Target, a large polyvalent protein associated domain-containing protein from Erwiniaceae: MIQRSQGRQVVSHIRKDLKIEFPGVKFSVKKQSIDSISINWTNGPTEKEVRRIIVKYSSDFVEIKYIFTDRHYSDVMKRKAVEMIIRKFGRYLDGEEITLERFNKGELYHVGQVYFRHGQGVQGEIKATLENMKE
Starting design, a 92-residue minibinder: MKEELKEIFEKVKEVLEKNKVPHKIFLLENKVAVFFPEEKYEEVKRLIEKLVKENPELFKKFMPEFVRSETFAGFQIIPKGGGNSGFYPVSQ

Predicted complex (target, then binder):
């Protein structure tokens, strides 16, 4: 079946190139559906860096129409981002303590809303910090 | 989390179909993702925000995150404390 085989060939090519470009990073590259691919990794390169590799194969995407990328963060990396935000804004903002535990639970969206135009408070600032961090 | 996510998927799909919004919807391991026409952005945002408001227990640990670009509109229903999530259509 050529269509299924072509999709698996694209997955294999992406997996190979990510291993060459980011040799210490464990990527999960899977065909998510007949027309989509899902890519998951922890820490490692930014989502933007991974996307640049995938774009190199855009002419090879015949059947694949959607890409999903999900970068996960270890507690060590999240703690670093939280500490960076604490150094910038303090441990407390709007009477709320900024902690890794609260970030993991998604409890910081309402904190510092007047300071952040994106509307996601300290939660959003920590996420933005992580998005730009590399390993 | 999987049972909540499956119910979210079904309710989102139902809302979009009921309102005749062209869409492509995916149930992924940790999220629901939807692509839809850019011109429908404000309508879809209103519909999904209403769905979340009407189902607070179902969305207790999940939230919508909207994206709008030159080439598509979409949203994802992701864990509130989740990592970076990207989704996009491929050119061509």
């Amino acid at each position: 079946m050529i269509q299924r085989s072509q999709g698996r060939q694209v997955v294999s090519h992406i997996r190979k190139d990510l291993k060459i470009e980011f040799p210490g990073v464990k990527f999960s590259v899977k065909k998510q559906s007949i027309d989509s691919i899902s890519i998951n990794w922890t820490n490692g390169p930014t989502e933007k860096e991974v996307r640049r590799i995938i774009v190199k194969y855009s002419s090879d995407f015949v059947e694949i129409k959607y890409i999903f990328t999900d970068r996960h963060y270890s507690d060590v990396m999240k703690r670093k981002a939280v500490e960076m935000i604490i150094r910038k804004f303090g441990r407390y903002l709007d009477g709320e303590e900024i902690t890794l535990e609260r970030f993991n639970k998604g409890e910081l969206y309402h904190v510092g809303q007047v300071y952040f135009r994106h509307g996601q408070g300290v939660q959003g600032e920590i996420k933005a910090t992580l998005e730009n961090m590399k390993e | 989390m999987k049972e909540e996510l499956k119910e979210i998927f079904e309710k989102v799909k139902e809302v979009l179909e009921k309102n005749k919004v062209p869409h492509k919807i995916f149930l992924l391991e940790n999220k629901v993702a939807v692509f839809f026409p850019e011109e429908k952005y404000e309508e879809v945002k209103r519909l999904i925000e209403k769905l979340v408001k009407e189902n607070p227990e179902l969305f207790k640990k999940f939230m919508p995150e909207f994206v709008r670009s030159e080439t598509f509109a979409g949203f994802q229903i992701i864990p509130k404390g989740g990592g970076n999530s990207g989704f996009y259509p491929v050119s061509q």

Where do the two proteins meet? The target offers a strand whose Tyr66, Ile67 and Phe68 form a greasy, aromatic patch. Charged residues surround it: Asp35, Asp70, Arg51 and Lys127. Tyr109 stands in a loop further along. The binder lays its strand 5 against the target strand, pairing backbone to backbone through Gly86, Tyr88 and Val90, while Phe26, Leu28, Ala33 and Phe35 cover the aromatic patch. Lys24, Lys31 and Glu65 form salt bridges with Asp35, Asp70 and Lys127.

Structures and outcomes here are all computed, not measured: each binding change reflects how a structure prediction model scores that variant's interface.

Each mutant below starts from the working design, the best so far.

## Mutant 1: positions 27 and 81

What happens when a strand 1 residue shrinks and a loop glycine gains a long, charged side chain, with L27A and G81R together?

Result: the pair is predicted to stabilize the complex, and both mutations enter the working design. Leu27 only grazes the target's Gln32, whereas Ala27 makes a hydrogen bond to it through its backbone. Gly81 brushes past Phe103 and Asn104; Arg81 packs against Lys105. The longer side chain probably gives the loop more reach, but the two mutations share the credit.

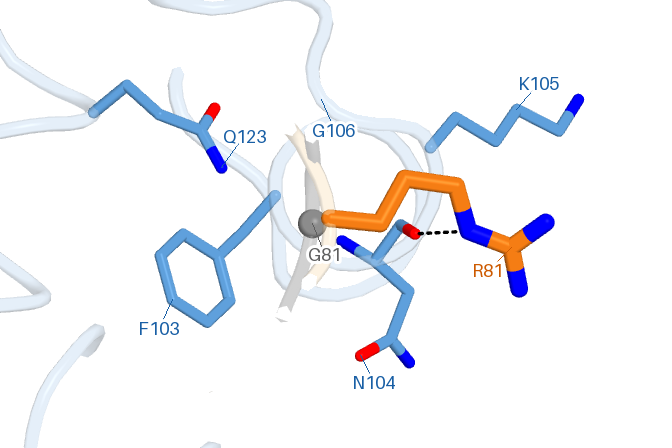
Close-up of G81R, with the old side chain gray, the new one orange and target residues Phe103, Asn104, Lys105, Gly106 and Gln123 blue. Each close-up shows one of several predicted models, with close polar atoms joined by dashes; the description keeps to bonds found in a majority of the models.

## Mutant 2: positions 26, 28, 33 and 88

Can the binder's greasy face tolerate F26L, L28H, A33R and Y88F at once?

Result: affinity is expected to fall sharply, and the working design stays as it was. The model no longer places the binder with confidence, so the new contacts cannot be read. At stake are the packing of Phe26, Leu28 and Ala33 on the target's Phe68, and that of Tyr88 on Arg51 and Ile67. A bulky, charged Arg33 plausibly suits Phe68 poorly, though no single mutation can be blamed.

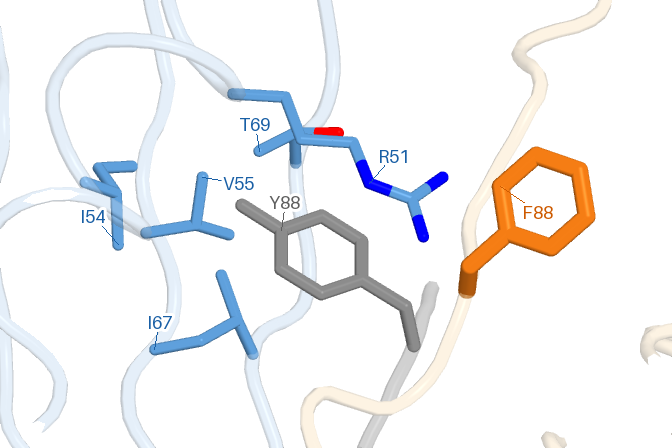
Close-up of Y88F, laid onto the earlier design's pose, with target residues Arg51, Ile54, Val55, Ile67 and Thr69.

## Mutant 3: positions 27, 80, 84 and 91

What if A27L restores the original leucine while K80S, N84G and S91A trim three loop residues?

Result: the complex is predicted to be strongly destabilized, so none of the four is kept. No reliable pose emerges. In the working design, Lys80 packs on the target's Tyr109, Asn84 hydrogen-bonds to Tyr73 and pairs with Arg71, and Ser91 makes only passing contact. The contacts do not show which change matters most.

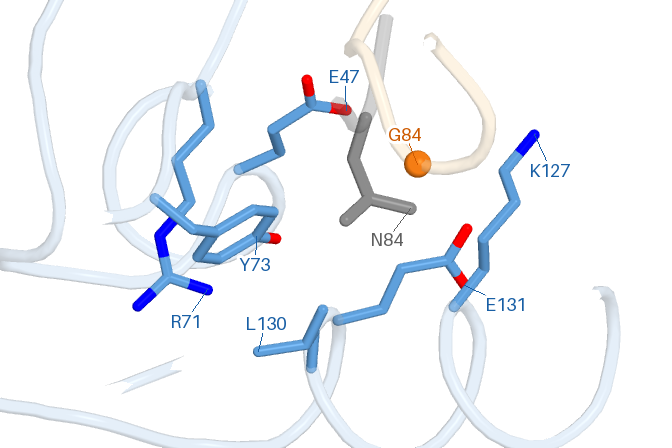
Close-up of N84G, laid onto the earlier design's pose, with target residues Glu47, Arg71, Tyr73, Lys127, Leu130 and Glu131.

## Mutant 4: positions 35, 63, 80 and 90

Are greasy side chains interchangeable here? The test combines F35L, M63F and K80L with the polar V90Q.

Result: this mutant is expected to reduce affinity greatly, and the working design is unchanged. Again the pose is unreliable. Before the change, Phe35 covers the target's Tyr66 and Phe68, Met63 and Lys80 pack on Tyr109, and Val90 nestles against Phe61 and Ile67. Polar Gln90 may fit that last, greasy pocket badly, but the four effects cannot be separated.

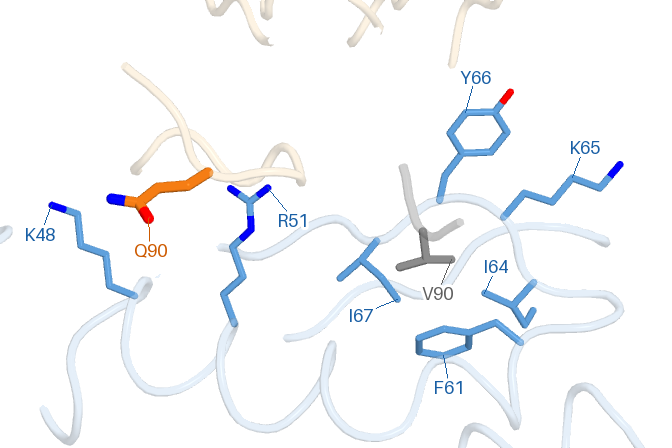
Close-up of V90Q, laid onto the earlier design's pose, with target residues Lys48, Arg51, Phe61, Ile64, Lys65, Tyr66 and Ile67.

## Mutant 5: position 84

What does the loop residue Asn84 contribute? N84G, made alone, removes its side chain.

Result: the mutation is predicted to destabilize the complex, and Asn84 stays. Gly84 keeps the backbone pairing with the target's Arg71 but loses the hydrogen bond to Tyr73 and the packing on Tyr73 and Glu131. With nothing else changed, the missing polar side chain is the likely cause.

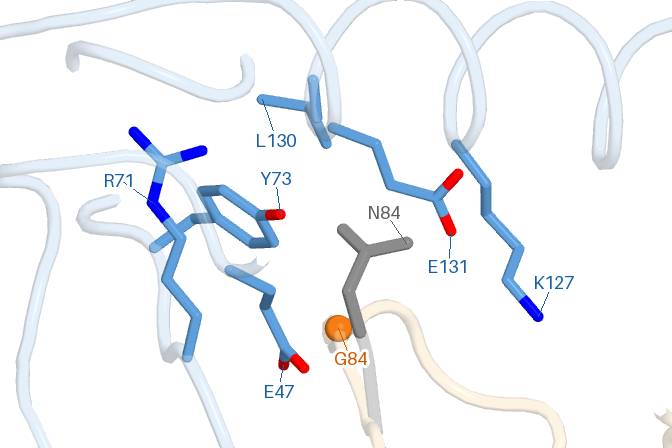
Close-up of N84G, with target residues Glu47, Arg71, Tyr73, Lys127, Leu130 and Glu131.

## Mutant 6: positions 26, 27, 65 and 80

How much do an aromatic ring and two charges matter, when F26L, A27T, E65L and K80L arrive together?

Result: a large loss of affinity is expected, and the working design stands. The model has no trustworthy placement to offer. Glu65 normally forms a salt bridge with the target's Lys127, which an uncharged leucine cannot make; that is one plausible contribution among four.

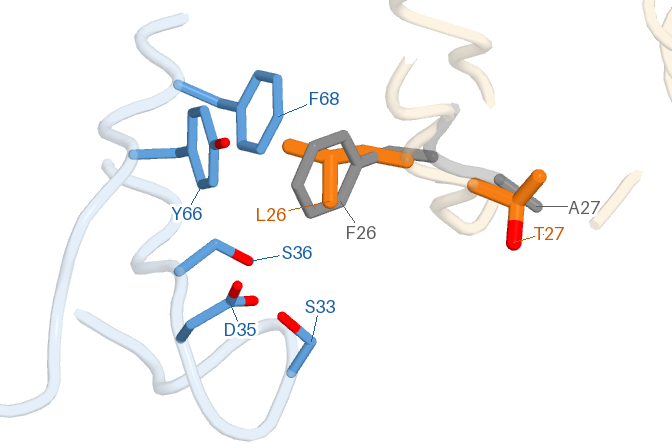
Close-up of F26L and A27T, laid onto the earlier design's pose, with target residues Ser33, Asp35, Ser36, Tyr66 and Phe68.

## Mutant 7: position 87

Phe87, in strand 5, sits against the target's Phe68. Does that spot need a ring, or will the flexible chain of F87M do?

Result: F87M is expected to enhance affinity, and it joins the working design. Met87 still packs on Phe68. Elsewhere, the binder's Lys31 now packs on Asp70, while Gly86 loses a backbone hydrogen bond to Glu47. Perhaps the slimmer, flexible methionine settles more easily against the ring, but the contacts alone hardly explain the gain.

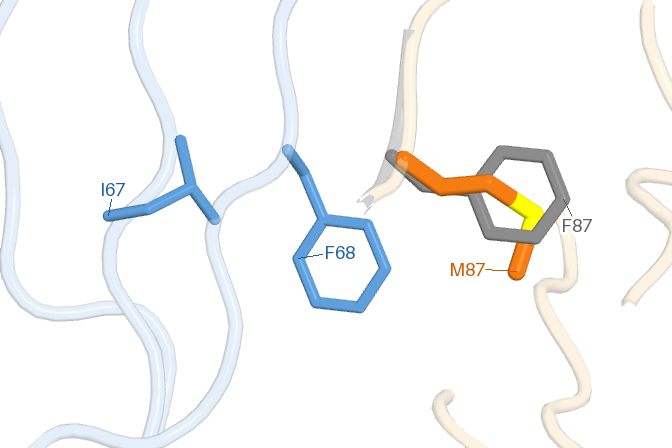
Close-up of F87M, with target residues Ile67 and Phe68.

## Mutant 8: positions 24, 27, 78 and 86

Can bulk and grease replace charge and compactness, through K24V, A27V, I78F and G86L?

Result: the complex is predicted to be much less stable, and all four are dropped. Confidence in the pose is gone. Lys24 had a salt bridge with the target's Asp35, and Gly86 paired with Thr69 through its backbone; Ile78 scarcely met Lys127. Uncharged Val24 cannot keep the salt bridge, a likely but unproven part of the loss.

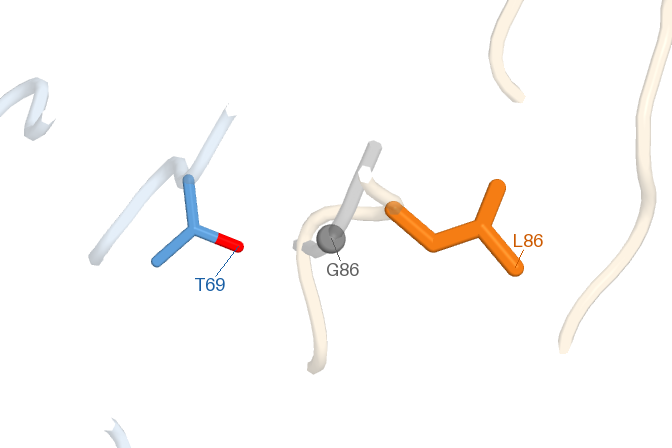
Close-up of G86L, laid onto the earlier design's pose, with target residue Thr69.

## Mutant 9: position 24

What if only the charge at strand 1's Lys24 is reversed, by K24E?

Result: affinity is expected to drop, so Lys24 remains. Glu24 still packs on the target's Tyr66 and even gains a hydrogen bond to it, but the salt bridge with Asp35 gives way to two negative charges close together. Their repulsion is the probable reason, since this mutation stands alone.

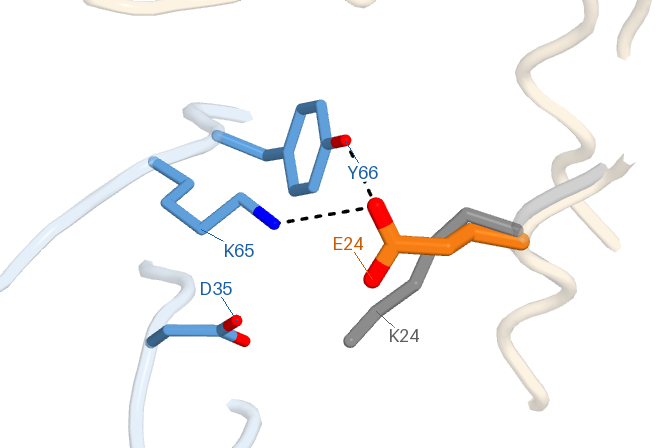
Close-up of K24E, with target residues Asp35, Lys65 and Tyr66.

## Mutant 10: positions 27, 65, 89 and 90

Do new contacts make up for old ones when A27S, E65H, P89M and V90N are combined?

Result: the mutant is predicted to destabilize the complex, and the working design holds. Met89 now packs on the target's Tyr66, and Asn90 hydrogen-bonds to the backbone of Ile64. Yet Asn90 no longer packs on Phe61 and Ile67, Ser27 loses the backbone hydrogen bond to Gln32, and His65 loses the salt bridge with Lys127. Asparagine's polarity may suit the greasy spot less well, though the blame is shared.

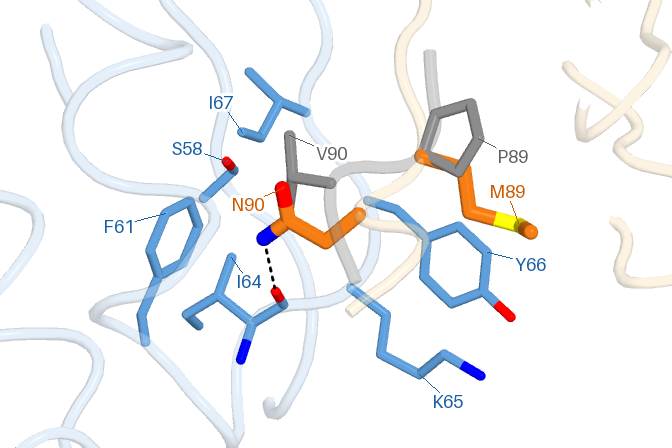
Close-up of V90N and P89M, with target residues Ser58, Phe61, Ile64, Lys65, Tyr66 and Ile67.

## Mutant 11: positions 85 and 88

Can strand 5 carry charge, with S85K and Y88D?

Result: a severe loss of affinity is expected, and neither mutation is kept. No dependable pose is found. Ser85 had hydrogen-bonded to the target's Asp70, and Tyr88 had packed on Arg51 and Ile67. Small, charged Asp88 probably cannot replace the ring's packing, but the pair is not separated.

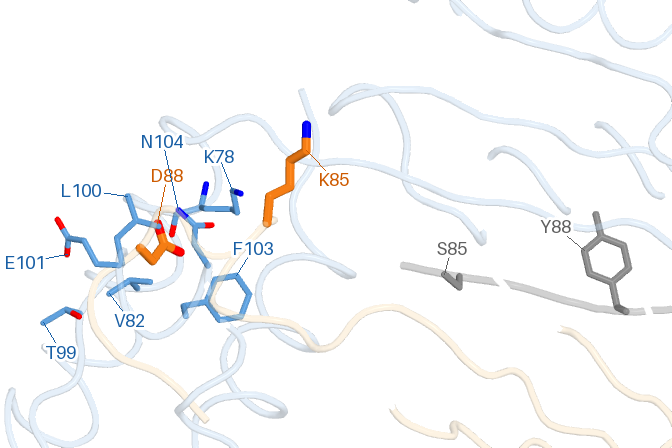
Close-up of Y88D and S85K, laid onto the earlier design's pose, with target residues Lys78, Val82, Thr99, Leu100, Glu101, Phe103 and Asn104.

## Mutant 12: positions 26 and 63

Is leucine a fair stand-in for phenylalanine and methionine, in F26L and M63L?

Result: the complex is predicted to be strongly destabilized, and both original residues stay. This time the pose is readable. Leu26 still packs on the target's Tyr66 and Phe68 but not Ser36, and Leu63 keeps Tyr109. Nearby, Lys24 loses its salt bridge with Asp35 and Ala27 its hydrogen bond to Gln32. The smaller, ringless Leu26 may hold this edge less firmly.

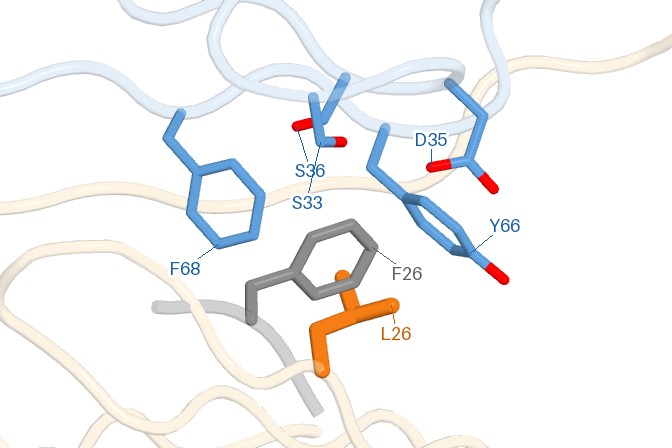
Close-up of F26L, with target residues Ser33, Asp35, Ser36, Tyr66 and Phe68.

## Mutant 13: positions 63 and 87

If methionine works at position 87, does a larger ring work too? M87W is tried alongside M63T.

Result: this mutant is expected to reduce affinity greatly, and the working design keeps both methionines. Trp87 leaves the target's Phe68 and merely skims Glu47 and Thr69, while Thr63 still packs on Tyr109. Lys31 also loses its contact with Phe68. Tryptophan is probably too bulky for the space, though M63T may contribute.

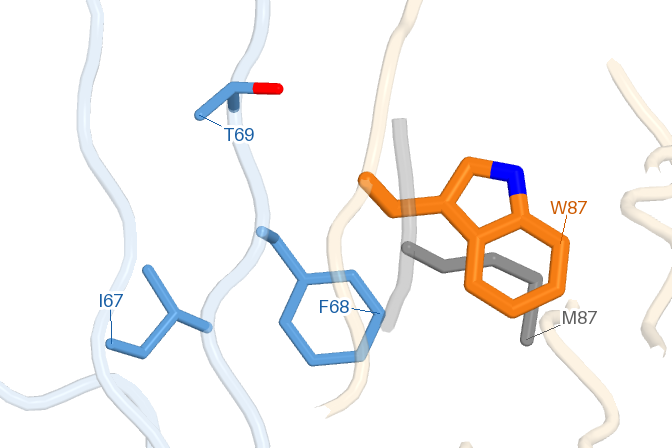
Close-up of M87W, with target residues Ile67, Phe68 and Thr69.

## Mutant 14: positions 63 and 80

What do two shorter side chains facing Tyr109 do, in M63A and K80S?

Result: affinity is predicted to decrease, and the working design is retained. Ser80 keeps both its backbone hydrogen bond to the target's Tyr109 and its packing there. Ala63 has no steady contact left, presumably because it is too short to reach. That points towards M63A without proving it.

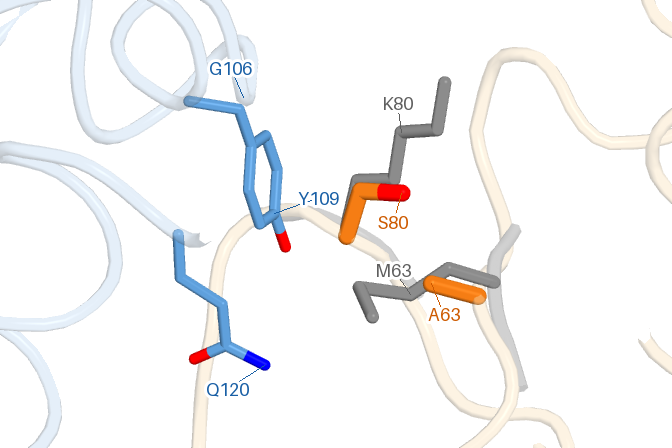
Close-up of K80S and M63A, with target residues Gly106, Tyr109 and Gln120.

## Mutant 15: positions 27, 65, 84 and 89

Can larger or greasier side chains build a better edge, using A27H, E65W, N84I and P89V?

Result: the complex is predicted to be less stable, and none is adopted. Trp65 packs on the target's Gln120 and Gly124, Ile84 on Lys127 and Glu131, and Val89 on Tyr66. Against these gains, the Glu65 salt bridge with Lys127 vanishes, as do Ala27's hydrogen bond to Gln32 and several Lys31 contacts. Losing a charge pair may outweigh the added packing.

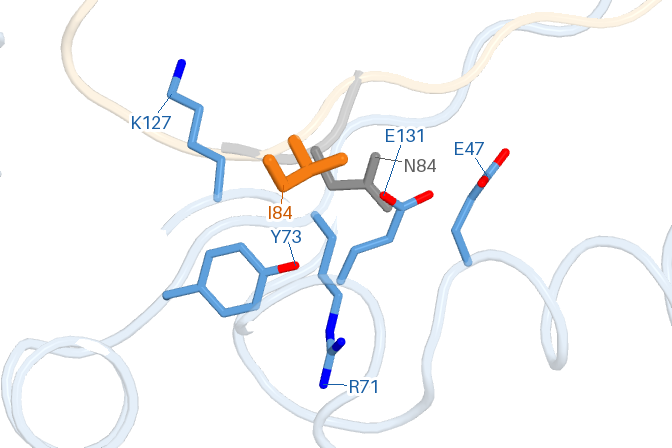
Close-up of N84I, with target residues Glu47, Arg71, Tyr73, Lys127 and Glu131.

## Mutant 16: positions 28 and 88

Does a positive charge fare well in strand 5? Y88R comes with L28H.

Result: a large drop in affinity is expected, and the working design is untouched. The binder cannot be placed confidently. Tyr88 had packed on the target's Arg51 and Ile67, and Leu28 on Gln32 and Phe68. Arg88 would bring a like charge towards Arg51, a plausible handicap, but L28H changes too.

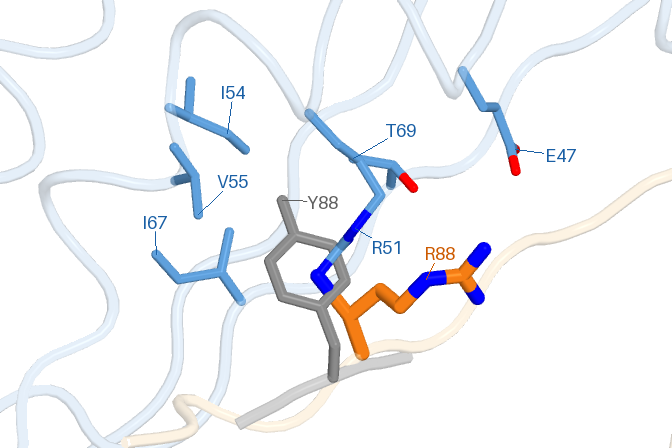
Close-up of Y88R, with target residues Glu47, Arg51, Ile54, Val55, Ile67 and Thr69.

## Mutant 17: positions 27, 63, 84 and 87

What follows from A27L and M87F, which restore starting residues, joined by M63E and N84P?

Result: the mutant is predicted to destabilize the complex severely, and nothing carries over. The pose is again uncertain. Met63's packing on the target's Tyr109 and Asn84's pairing with Arg71 are both put at risk. Rigid proline may disturb that backbone pairing, but four changes at once leave the cause open.

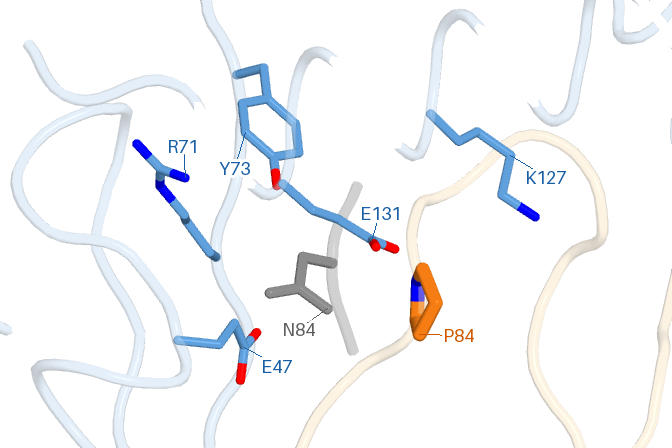
Close-up of N84P, with target residues Glu47, Arg71, Tyr73, Lys127 and Glu131.

## Mutant 18: positions 31, 81, 83 and 84

Can the loops be reshaped together, by K31R, R81G, G83S and N84G?

Result: the combination is expected to enhance affinity, and all four enter the working design. Arg31 keeps the salt bridge with the target's Asp70 and the hydrogen bond to Thr69's backbone, but loses packing on Phe68. Ser83 now packs on Tyr73 and Lys127. Gly84 gives up its side-chain contacts with Glu131 yet keeps the pairing with Arg71, and Gly81 only grazes its neighbors. Ser83 may partly compensate, but the contacts do not settle why the set succeeds when N84G alone, in an earlier background, does not.

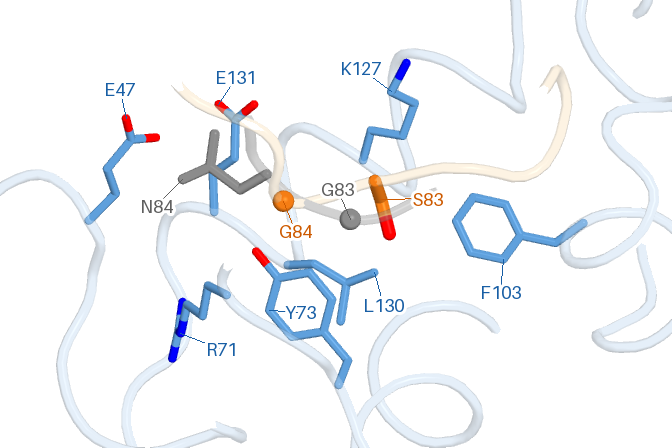
Close-up of N84G and G83S, with target residues Glu47, Arg71, Tyr73, Phe103, Lys127, Leu130 and Glu131.

The best design of the run is this one, predicted to bind far more strongly than the start: MKEELKEIFEKVKEVLEKNKVPHKIFALENRVAVFFPEEKYEEVKRLIEKLVKENPELFKKFMPEFVRSETFAGFQIIPKGGSGSGMYPVSQ

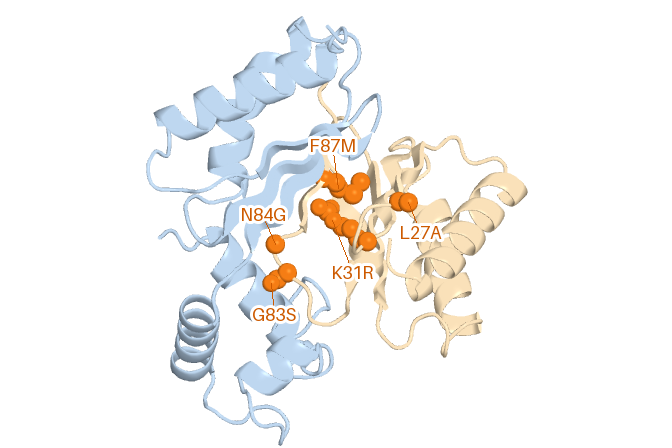
The whole final complex, with the target pale blue, the binder pale orange and the side chains that differ from the start as orange spheres.

## What this target wants from a binder

The predictions favor a greasy, well-fitted face over Tyr66 and Phe68. Phe26 is best left aromatic: leucine fails there three times, though always in company. Leu28, Ala33 and Phe35 belong to the same face. At position 87, methionine beats phenylalanine in a clean test, while tryptophan appears too large.

Strand 5 needs its backbone pairing with Lys65, Ile67 and Thr69. Keep Tyr88 and Val90; every replacement tried sits in a losing mutant, though never alone.

Charges should answer the target's own. Lys24 faces Asp35, and reversing it alone is unfavorable. A positive residue at 31 suits Asp70, and Glu65 suits Lys127. Near Tyr109, Met63 outlasts all five alternatives, each tested alongside other changes.

Small residues serve the edges: alanine at 27, glycine at 86. Position 84 depends on its surroundings, so glycine there is favored only with the other loop changes. Avoid misplaced charge, excess bulk and the assumption that more packing always means a better predicted fit.